The starting design was a 63-residue helical minibinder that lay mainly along its third helix against the target, an ATP-dependent endonuclease from Intrasporangiaceae (the sequence shown may be one domain of it). All structures and binding outcomes described here were computed, not measured.

Target sequence: MEPPRPGAVARPVVLVEGESDAVVVRALLRDRAPGVGVTPMGGVTNLLRFLDRLGGPGPHVLALVDQGETRFATGALRRHGVRAESVEELAWHGVFVCERDLEEVLIRGLGPGTVVDTLAGMGEGAAFETFTRMPQWRGRPVADQLHRFAGSGSGRKARLAARLVERLDPGALPAPLDALVAAAAAVPLP

Starting binder sequence: MSENEKIYKAIKKLAKDKKNRKKAIKMLKEYIEELSTAEDANSIETWRLLVKAVLLLTKLERQ

This is the structural model for those sequences.
Amino acid sequence: MEPPRPGAVARPVVLVEGESDAVVVRALLRDRAPGVGVTPMGGVTNLLRFLDRLGGPGPHVLALVDQGETRFATGALRRHGVRAESVEELAWHGVFVCERDLEEVLIRGLGPGTVVDTLAGMGEGAAFETFTRMPQWRGRPVADQLHRFAGSGSGRKARLAARLVERLDPGALPAPLDALVAAAAAVPLP
Amino acid sequence: MSENEKIYKAIKKLAKDKKNRKKAIKMLKEYIEELSTAEDANSIETWRLLVKAVLLLTKLERQ
Repeated sequence: MEPPRPGAVARPVVLVEGESDAVVVRALLRDRAPGVGVTPMGGVTNLLRFLDRLGGPGPHVLALVDQGETRFATGALRRHGVRAESVEELAWHGVFVCERDLEEVLIRGLGPGTVVDTLAGMGEGAAFETFTRMPQWRGRPVADQLHRFAGSGSGRKARLAARLVERLDPGALPAPLDALVAAAAAVPLP
Repeated sequence: MSENEKIYKAIKKLAKDKKNRKKAIKMLKEYIEELSTAEDANSIETWRLLVKAVLLLTKLERQ
């Protein structure tokens, strides 16, 4: 078991569920918060373990979680003596919540037309068109088709997320990404 | 109540009036910079005010 690095100045970090989230957040922080790292947890159930290893909540640790995962965040904070029961209260303690998940945030923030164009630029346009004609998906809102398509196929979610983040307006990031990036940019550096 | 908390509440009160929104945004940006570079920036009290200020700023900028 590797102990925390005692006496070393800890680099602030954003904890995220997985690698596709890390790709997005690293891109968003590159210019605004280059001193803040991004660590995929390998699942939100590991949040308490990461907080324990990092010495508890504080300015040195932020997190991005999905809406359905907030109870793991409230539980982890509670184990460290912090009561945060709402999305707003979680944000006060550096935990930012995506409505549904990060893919939904990106699709709604860019608009479905931009996401379709991005898929076409990746050579996925014909595959997406075929997907939308399947009986269980035909006639559904295009944003829902995009969300499901992004989550299908090996590696597509991460490749698409990497392209989508490049299209975001850094001056008008969708919530909660605007707050996450602003908080990360304000983290005191050792 | 600390001086930093009094300042946050004053900016929040100012921001309730739409005609002061741009002024409140400017004050929040300066306040955030001051808190983030303070000697006690790592204290939980200062960090909580910093995050509250950041959240208020993003809320105002969405409007």

Near the beginning of helix 3, binder Trp47 rested against target Pro59, Leu62 and Val187. Binder Arg48, Val51, Lys52 and Leu55 met the helical target segment Ala91, Trp92 and His93. Binder Leu50, Val54 and Thr58 followed an alanine-rich helical stretch from target Ala186 back to Asp178, with which binder Arg62 formed a salt bridge. Outside helix 3, binder Ser36 touched target Ala186, and the binder loop residues Ala41 and Asn42 lay against target Pro188. Each variant was made from the running best, initially this design, and compared with it.

Ala41Gly+Leu55Gln+Thr58Phe ranked far lower. In the binder, Ala41 had touched target Pro188, Leu55 had covered target Ala91, and Thr58 had lain against target Asp178 and Ala179. The variant could not be placed reliably on the target. A polar amide over alanine, or a bulky ring where threonine had fitted, could have disturbed the packing of helix 3, but the three effects were not separated.

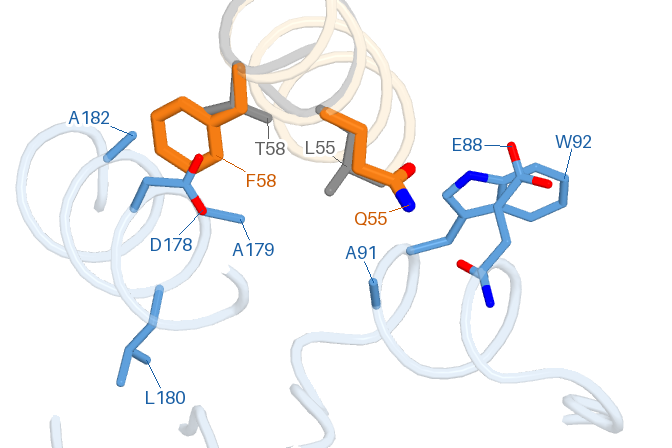
Binder Thr58Phe and Leu55Gln are overlaid on the earlier pose near target Ala91, Trp92, Asp178 and Ala179, with old side chains gray, new ones orange and target residues blue. Each close-up shows one of several predicted models, with close polar atoms joined by dashes; the description keeps to bonds found in a majority of the models.

Ser2Thr+Ser36Thr+Val54Ala was predicted to impair binding severely, and no dependable pose emerged. Binder Ser2 had made no stable target contact, whereas Ser36 had met target Ala186 and Val54 had covered target Ala182 and Ala183. Alanines offer only methyl groups, so shortening the valine opposite them may have left a gap, although the added branch at binder position 36 could also have contributed.

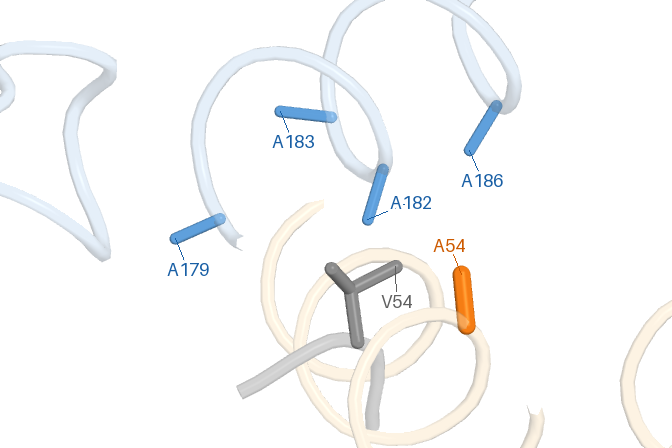
Binder Val54Ala is shown with target Ala179, Ala182, Ala183 and Ala186.

The single mutation Ser36Leu ranked far lower. The small serine in binder helix 2 had sat against target Ala186, and with leucine there the binding mode became uncertain. Although leucine is chemically suited to an alanine surface, the result suggested that this edge of the interface had little room for it.

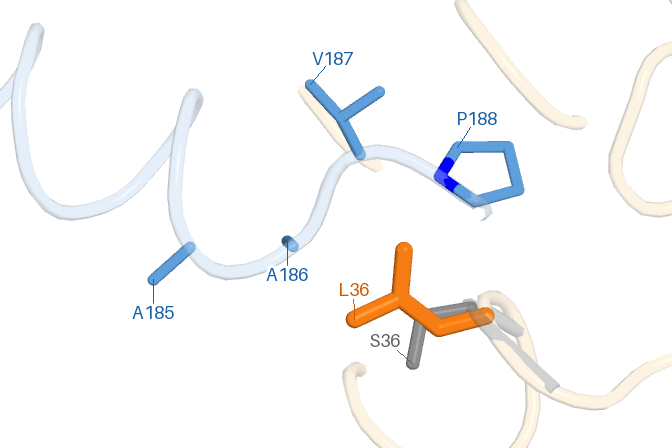
Binder Ser36Leu is superimposed on the earlier pose beside target Ala185, Ala186, Val187 and Pro188.

For Glu33Lys+Asn42Pro+Leu50Arg, the prediction was a large impairment of binding, with no well-defined complex. Binder Glu33 had lacked a consistent partner, Asn42 had touched target Pro188, and Leu50 had rested on target Ala186. Arginine would bring a charge to that nonpolar spot and proline would restrict the loop backbone, either of which might explain the loss.

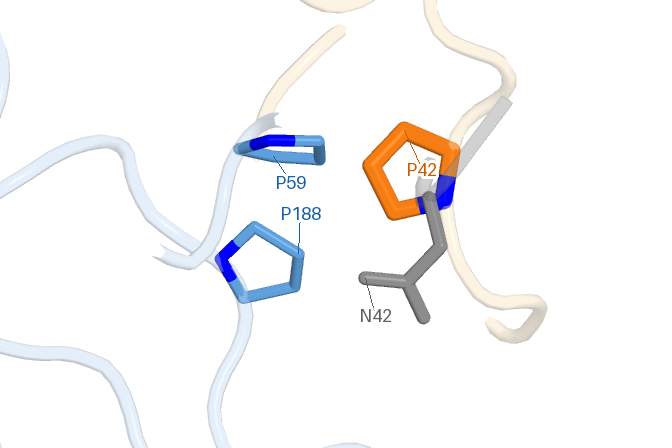
Binder Asn42Pro appears with target Pro59 and Pro188.

Arg62Pro ranked lower than the running best. It removed the binder's salt bridge to target Asp178, and the variant's position on the target was unresolved. Proline cannot pair with a carboxylate and lacks the backbone NH used in helical hydrogen bonds, so it may also have frayed the end of helix 3.

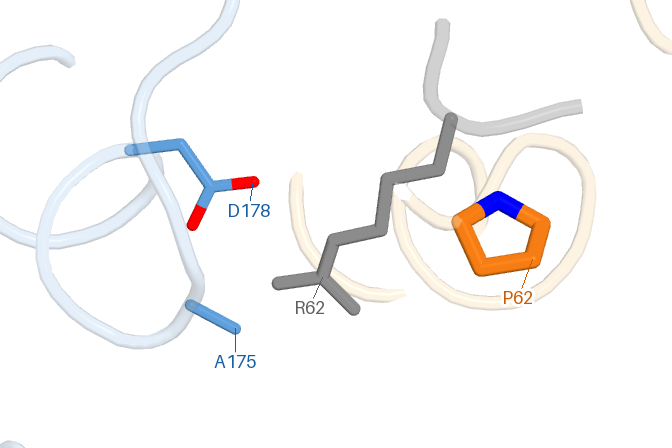
Binder Arg62Pro is drawn beside target Ala175 and Asp178.

Asn42Tyr+Lys52Phe+Arg62Tyr ranked much lower and gave no trustworthy pose. The original binder residues had contacted target Pro188, Trp92 and Asp178, respectively. Tyrosine could not preserve the salt bridge, and rigid rings may have fitted poorly where a compact asparagine and a flexible lysine had been. No single mutation could be blamed for the size of the drop.

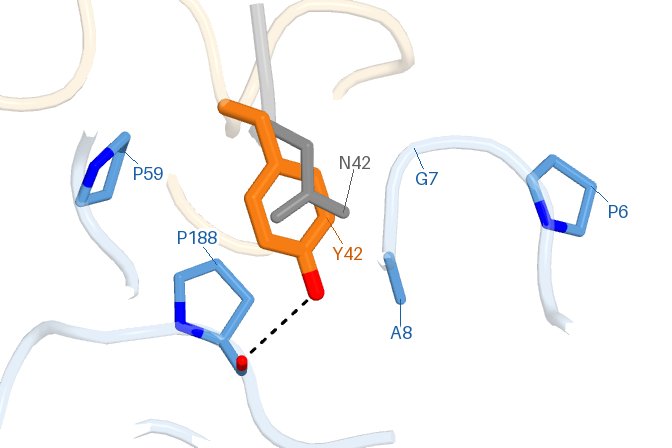
Binder Asn42Tyr is shown with target Pro6, Gly7, Ala8, Pro59 and Pro188.

Arg62Asp was predicted to impair binding. The binder arginine that had paired with target Asp178 became a short side chain of the same charge as its partner, and no reliable complex was obtained. Repulsion was plausible, but because uncharged proline had also ranked lower, loss of the salt bridge was the simpler shared explanation.

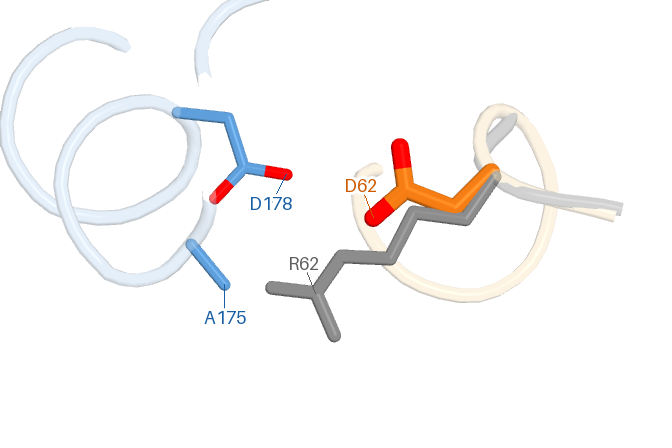
Binder Arg62Asp is overlaid on the earlier pose near target Ala175 and Asp178.

Trp47Lys+Val51Leu+Val54Met ranked lower, and its contacts could not be assigned. Binder Trp47 had spanned target Pro59, Leu62 and Val187, a nonpolar patch that a narrow, charged lysine would probably cover poorly. The binder valines had met target Trp92, Ala182 and Ala183, and their longer replacements may have held helix 3 away from that surface.

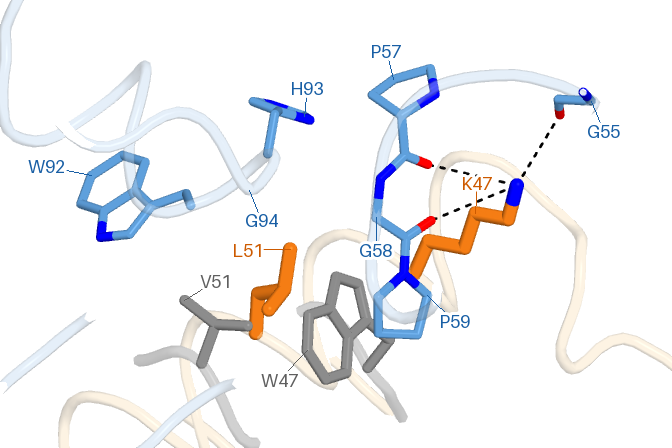
Binder Trp47Lys and Val51Leu appear with target Gly58, Pro59, Trp92 and His93.

Ile32Val+Ala41Ser+Trp47Tyr was predicted to impair binding greatly. Binder Ile32 had only grazed target Ala186, while Ala41 had met target Pro188 and Trp47 had occupied the patch around target Pro59. The variant had no convincing placement. Each mutation was fairly conservative, but together they reduced nonpolar surface and added hydroxyl groups, which may have suited these prolines poorly.

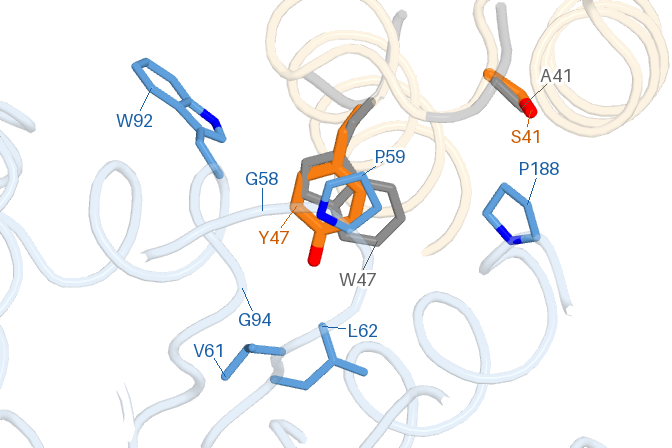
Binder Trp47Tyr and Ala41Ser are shown near target Pro59, Leu62, Trp92 and Pro188.

Asn42Asp+Ile44Met+Arg48Lys ranked far higher and became the running best. Binder Ile44 in helix 3 had had no stable partner, but Met44 lay against target Gly58 and Pro59. Binder Trp47 gained a hydrogen bond to the backbone of target Gly58, along with packing against that glycine and target His60. Other contacts receded. Binder Asp42 only brushed target Pro59 and His60, both it and Ala41 lost their packing with target Pro188, and binder Lys48 lightly touched target Trp92 and His93, where arginine had rested on the histidine. A glycine-containing loop exposes its backbone, which a flexible methionine can lie along and an indole NH can bond to. Better coverage of this target loop was thus a plausible cause, though no mutation was tested alone.

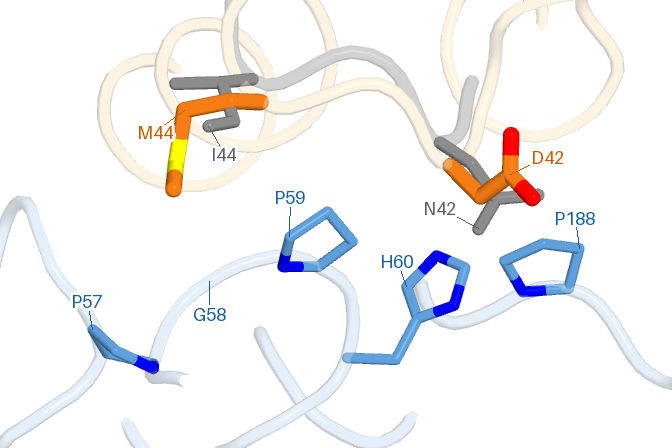
Binder Ile44Met and Asn42Asp are drawn with target Pro57, Gly58, Pro59, His60 and Pro188.

On this new background, Trp47Lys+Leu50Phe+Lys52Tyr ranked far lower, without a credible pose. It removed the binder indole that had bonded to target Gly58 and reached from that loop to target Leu62 and Val187. It also put rings at the binder positions facing target Ala186 and Trp92. Aromatic groups elsewhere on helix 3 apparently did not make up for the tryptophan and may have added crowding.

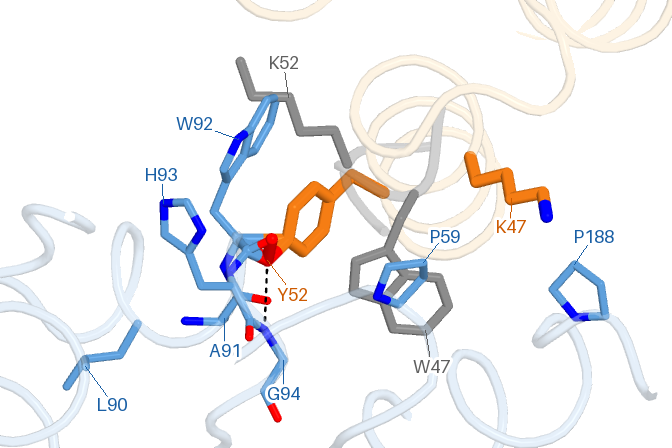
Binder Trp47Lys and Lys52Tyr appear near target Pro59, Ala91, Trp92 and His93.

Asp42Asn+Lys48Arg+Leu50Ile was predicted to improve binding and was carried forward. Two of these mutations were reversions, leaving only Ile44Met+Leu50Ile relative to the start. Binder Asn42 now sat against target Pro59 and Pro188, and binder Ala41 and Trp47 both picked up contact with the latter. Binder Arg48 touched target Trp92 and His93 as lightly as lysine had, while Ile50 made less contact with target Ala186 than leucine had. Binder Met44 lost target Pro59, and Trp47 lost its hydrogen bond and its contact with target His60. Renewed packing around target Pro188 may have outweighed these losses. Met44 was the only new residue shared by this design and the previous running best, which suggested, without isolating it, that it had contributed to the earlier gain.

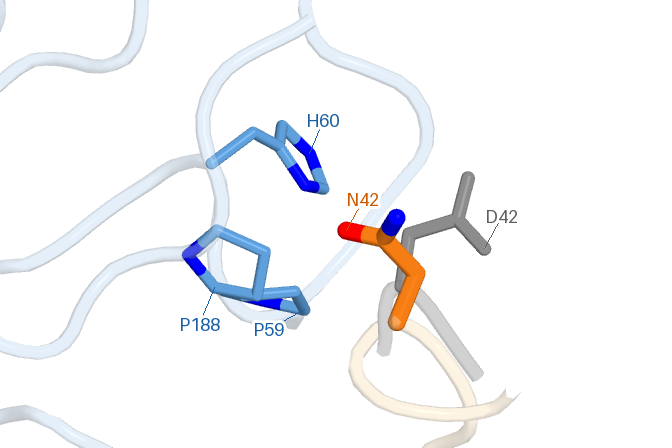
Binder Asp42Asn is shown beside target Pro59, His60 and Pro188.

Val54Leu ranked far below the running best. Binder Val54 had contacted target Ala179, Ala182 and Ala183, whereas leucine kept only the latter pair. Binder Thr58 also lost target Ala179 and Ala41 lost target Pro188, although Trp47 gained target Ala186. An alanine-rich face lets helices approach closely, so the longer side chain probably acted as a wedge, shifting contacts even far from the mutation.

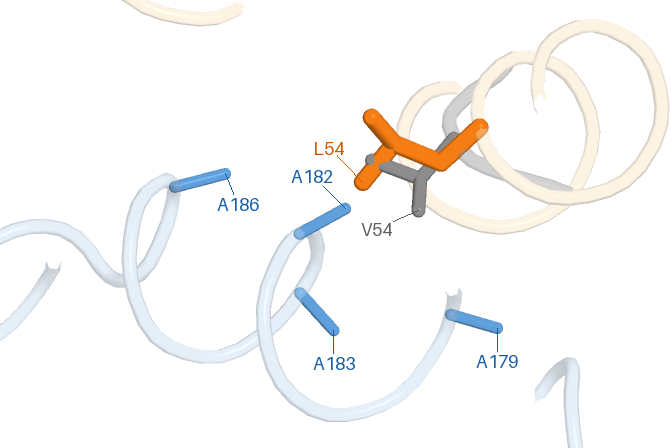
Binder Val54Leu is drawn against target Ala179, Ala182, Ala183 and Ala186.

Lys22Glu+Lys52Glu+Thr58Tyr was predicted to impair binding strongly and left the pose undetermined. Binder Lys22 had had no regular target contact, Lys52 had lain along target Trp92, and Thr58 had met target Asp178 and Ala179. Glutamate is generally a poorer partner than lysine for an electron-rich indole face, and tyrosine may have been too large for the threonine site. Phenylalanine there had also accompanied a large drop, likewise in combination.

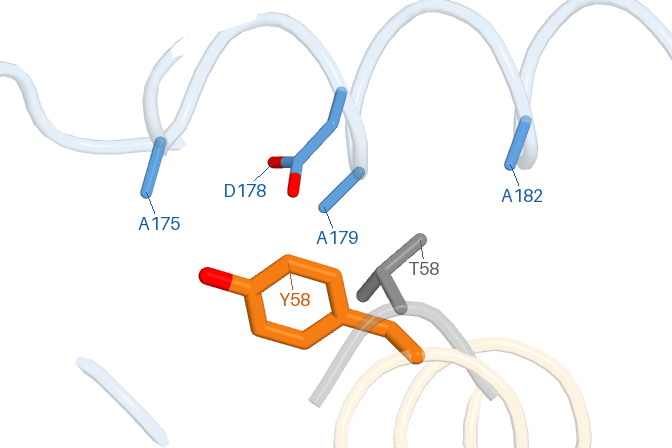
Binder Thr58Tyr appears with target Ala175, Asp178, Ala179 and Ala182.

Ile50Val+Lys52Arg+Leu55Lys ranked much lower, and the binder could not be positioned with confidence. Binder Ile50 had only skimmed target Ala186, and arginine at position 52 preserved the charge that had faced target Trp92. The sharpest chemical change was at binder Leu55, where a charged residue replaced the nonpolar cover of target Ala91, making it a reasonable but unproven suspect.

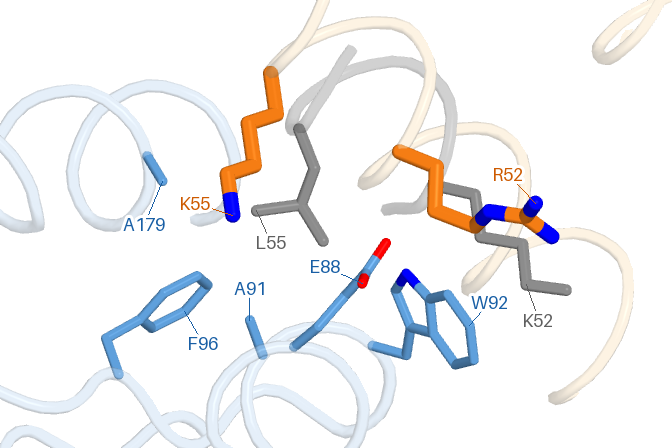
Binder Leu55Lys and Lys52Arg are shown with target Glu88, Ala91, Trp92 and Phe96.

Trp47Phe alone was predicted to impair binding severely. Binder Trp47 had bridged target Pro59, Val187 and Pro188. Phenylalanine kept Pro59 but otherwise met target Leu62 and Gly94, and binder Val54 lost target Ala183. The smaller ring seemed unable to reach both target loops at once, implying that the size and shape of the indole mattered beyond aromaticity. This agreed with the lower ranks of the variants carrying tyrosine or lysine here.

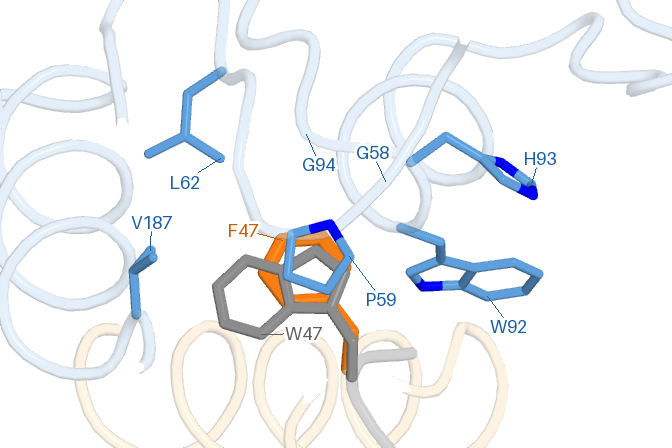
Binder Trp47Phe is drawn among target Pro59, Leu62, Gly94 and Val187.

With Leu55Arg, the design ranked far lower and had no reliable binding mode. Binder Leu55 had covered the methyl group of target Ala91, which offers nothing to offset the cost of stripping water from a guanidinium group. This single mutation supported a need for nonpolar packing at the site, consistent with the combinations containing glutamine or lysine.

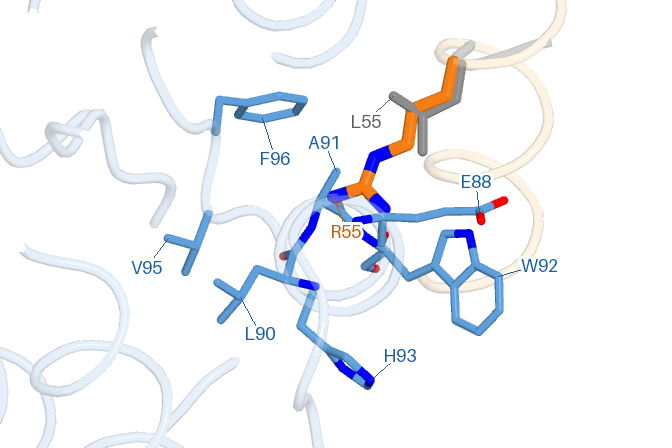
Binder Leu55Arg is superimposed on the earlier pose near target Glu88, Ala91, Trp92 and Phe96.

Asn42Gly ranked higher and became the running best. Binder Asn42 had rested against target Pro59 and Pro188, whereas glycine made only glancing contact with these and with target Gly7. Binder Trp47 gained target Ala186. The contacts alone did not clearly explain the improvement, though glycine's backbone freedom may have let the loop turn more easily and the tryptophan settle.

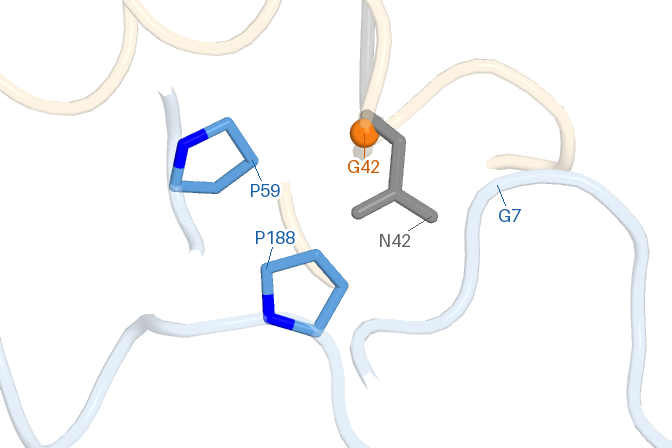
Binder Asn42Gly appears with target Gly7, Pro59 and Pro188.

The best design overall carried Asn42Gly+Ile44Met+Leu50Ile. It ranked far higher than the starting design, and its interface was predicted with confidence.

Final binder sequence: MSENEKIYKAIKKLAKDKKNRKKAIKMLKEYIEELSTAEDAGSMETWRLIVKAVLLLTKLERQ

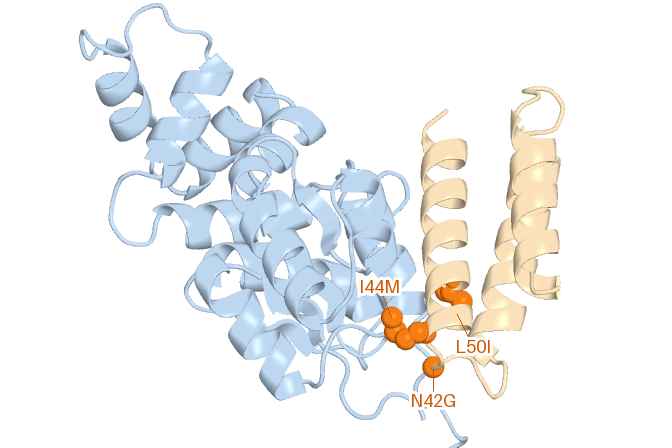
The whole final complex is shown with the target pale blue, the binder pale orange and the side chains that differ from the start as orange spheres.

Taken together, the predictions favored a closely fitted, largely nonpolar helix 3. Single mutations supported binder Trp47 to span the target loops around Pro59 and Val187, compact Val54 against target Ala179, Ala182 and Ala183, nonpolar Leu55 over target Ala91, and positively charged Arg62 opposite target Asp178. They also favored a small residue at binder position 36 and glycine over asparagine in the loop at position 42.

Support came only from combinations for flexible binder Met44 against target Pro57 and Gly58, Ala41 against target Pro188, Arg48 against target His93, Val51 and Lys52 against target Trp92, modestly sized Thr58 against target Asp178 and Ala179, and isoleucine at binder position 50. Binder Glu39 met target Pro6 in the final complex but was never varied. The predictions disfavored shrinking the tryptophan, breaking the salt bridge, and placing extra bulk or charge against the target's alanines.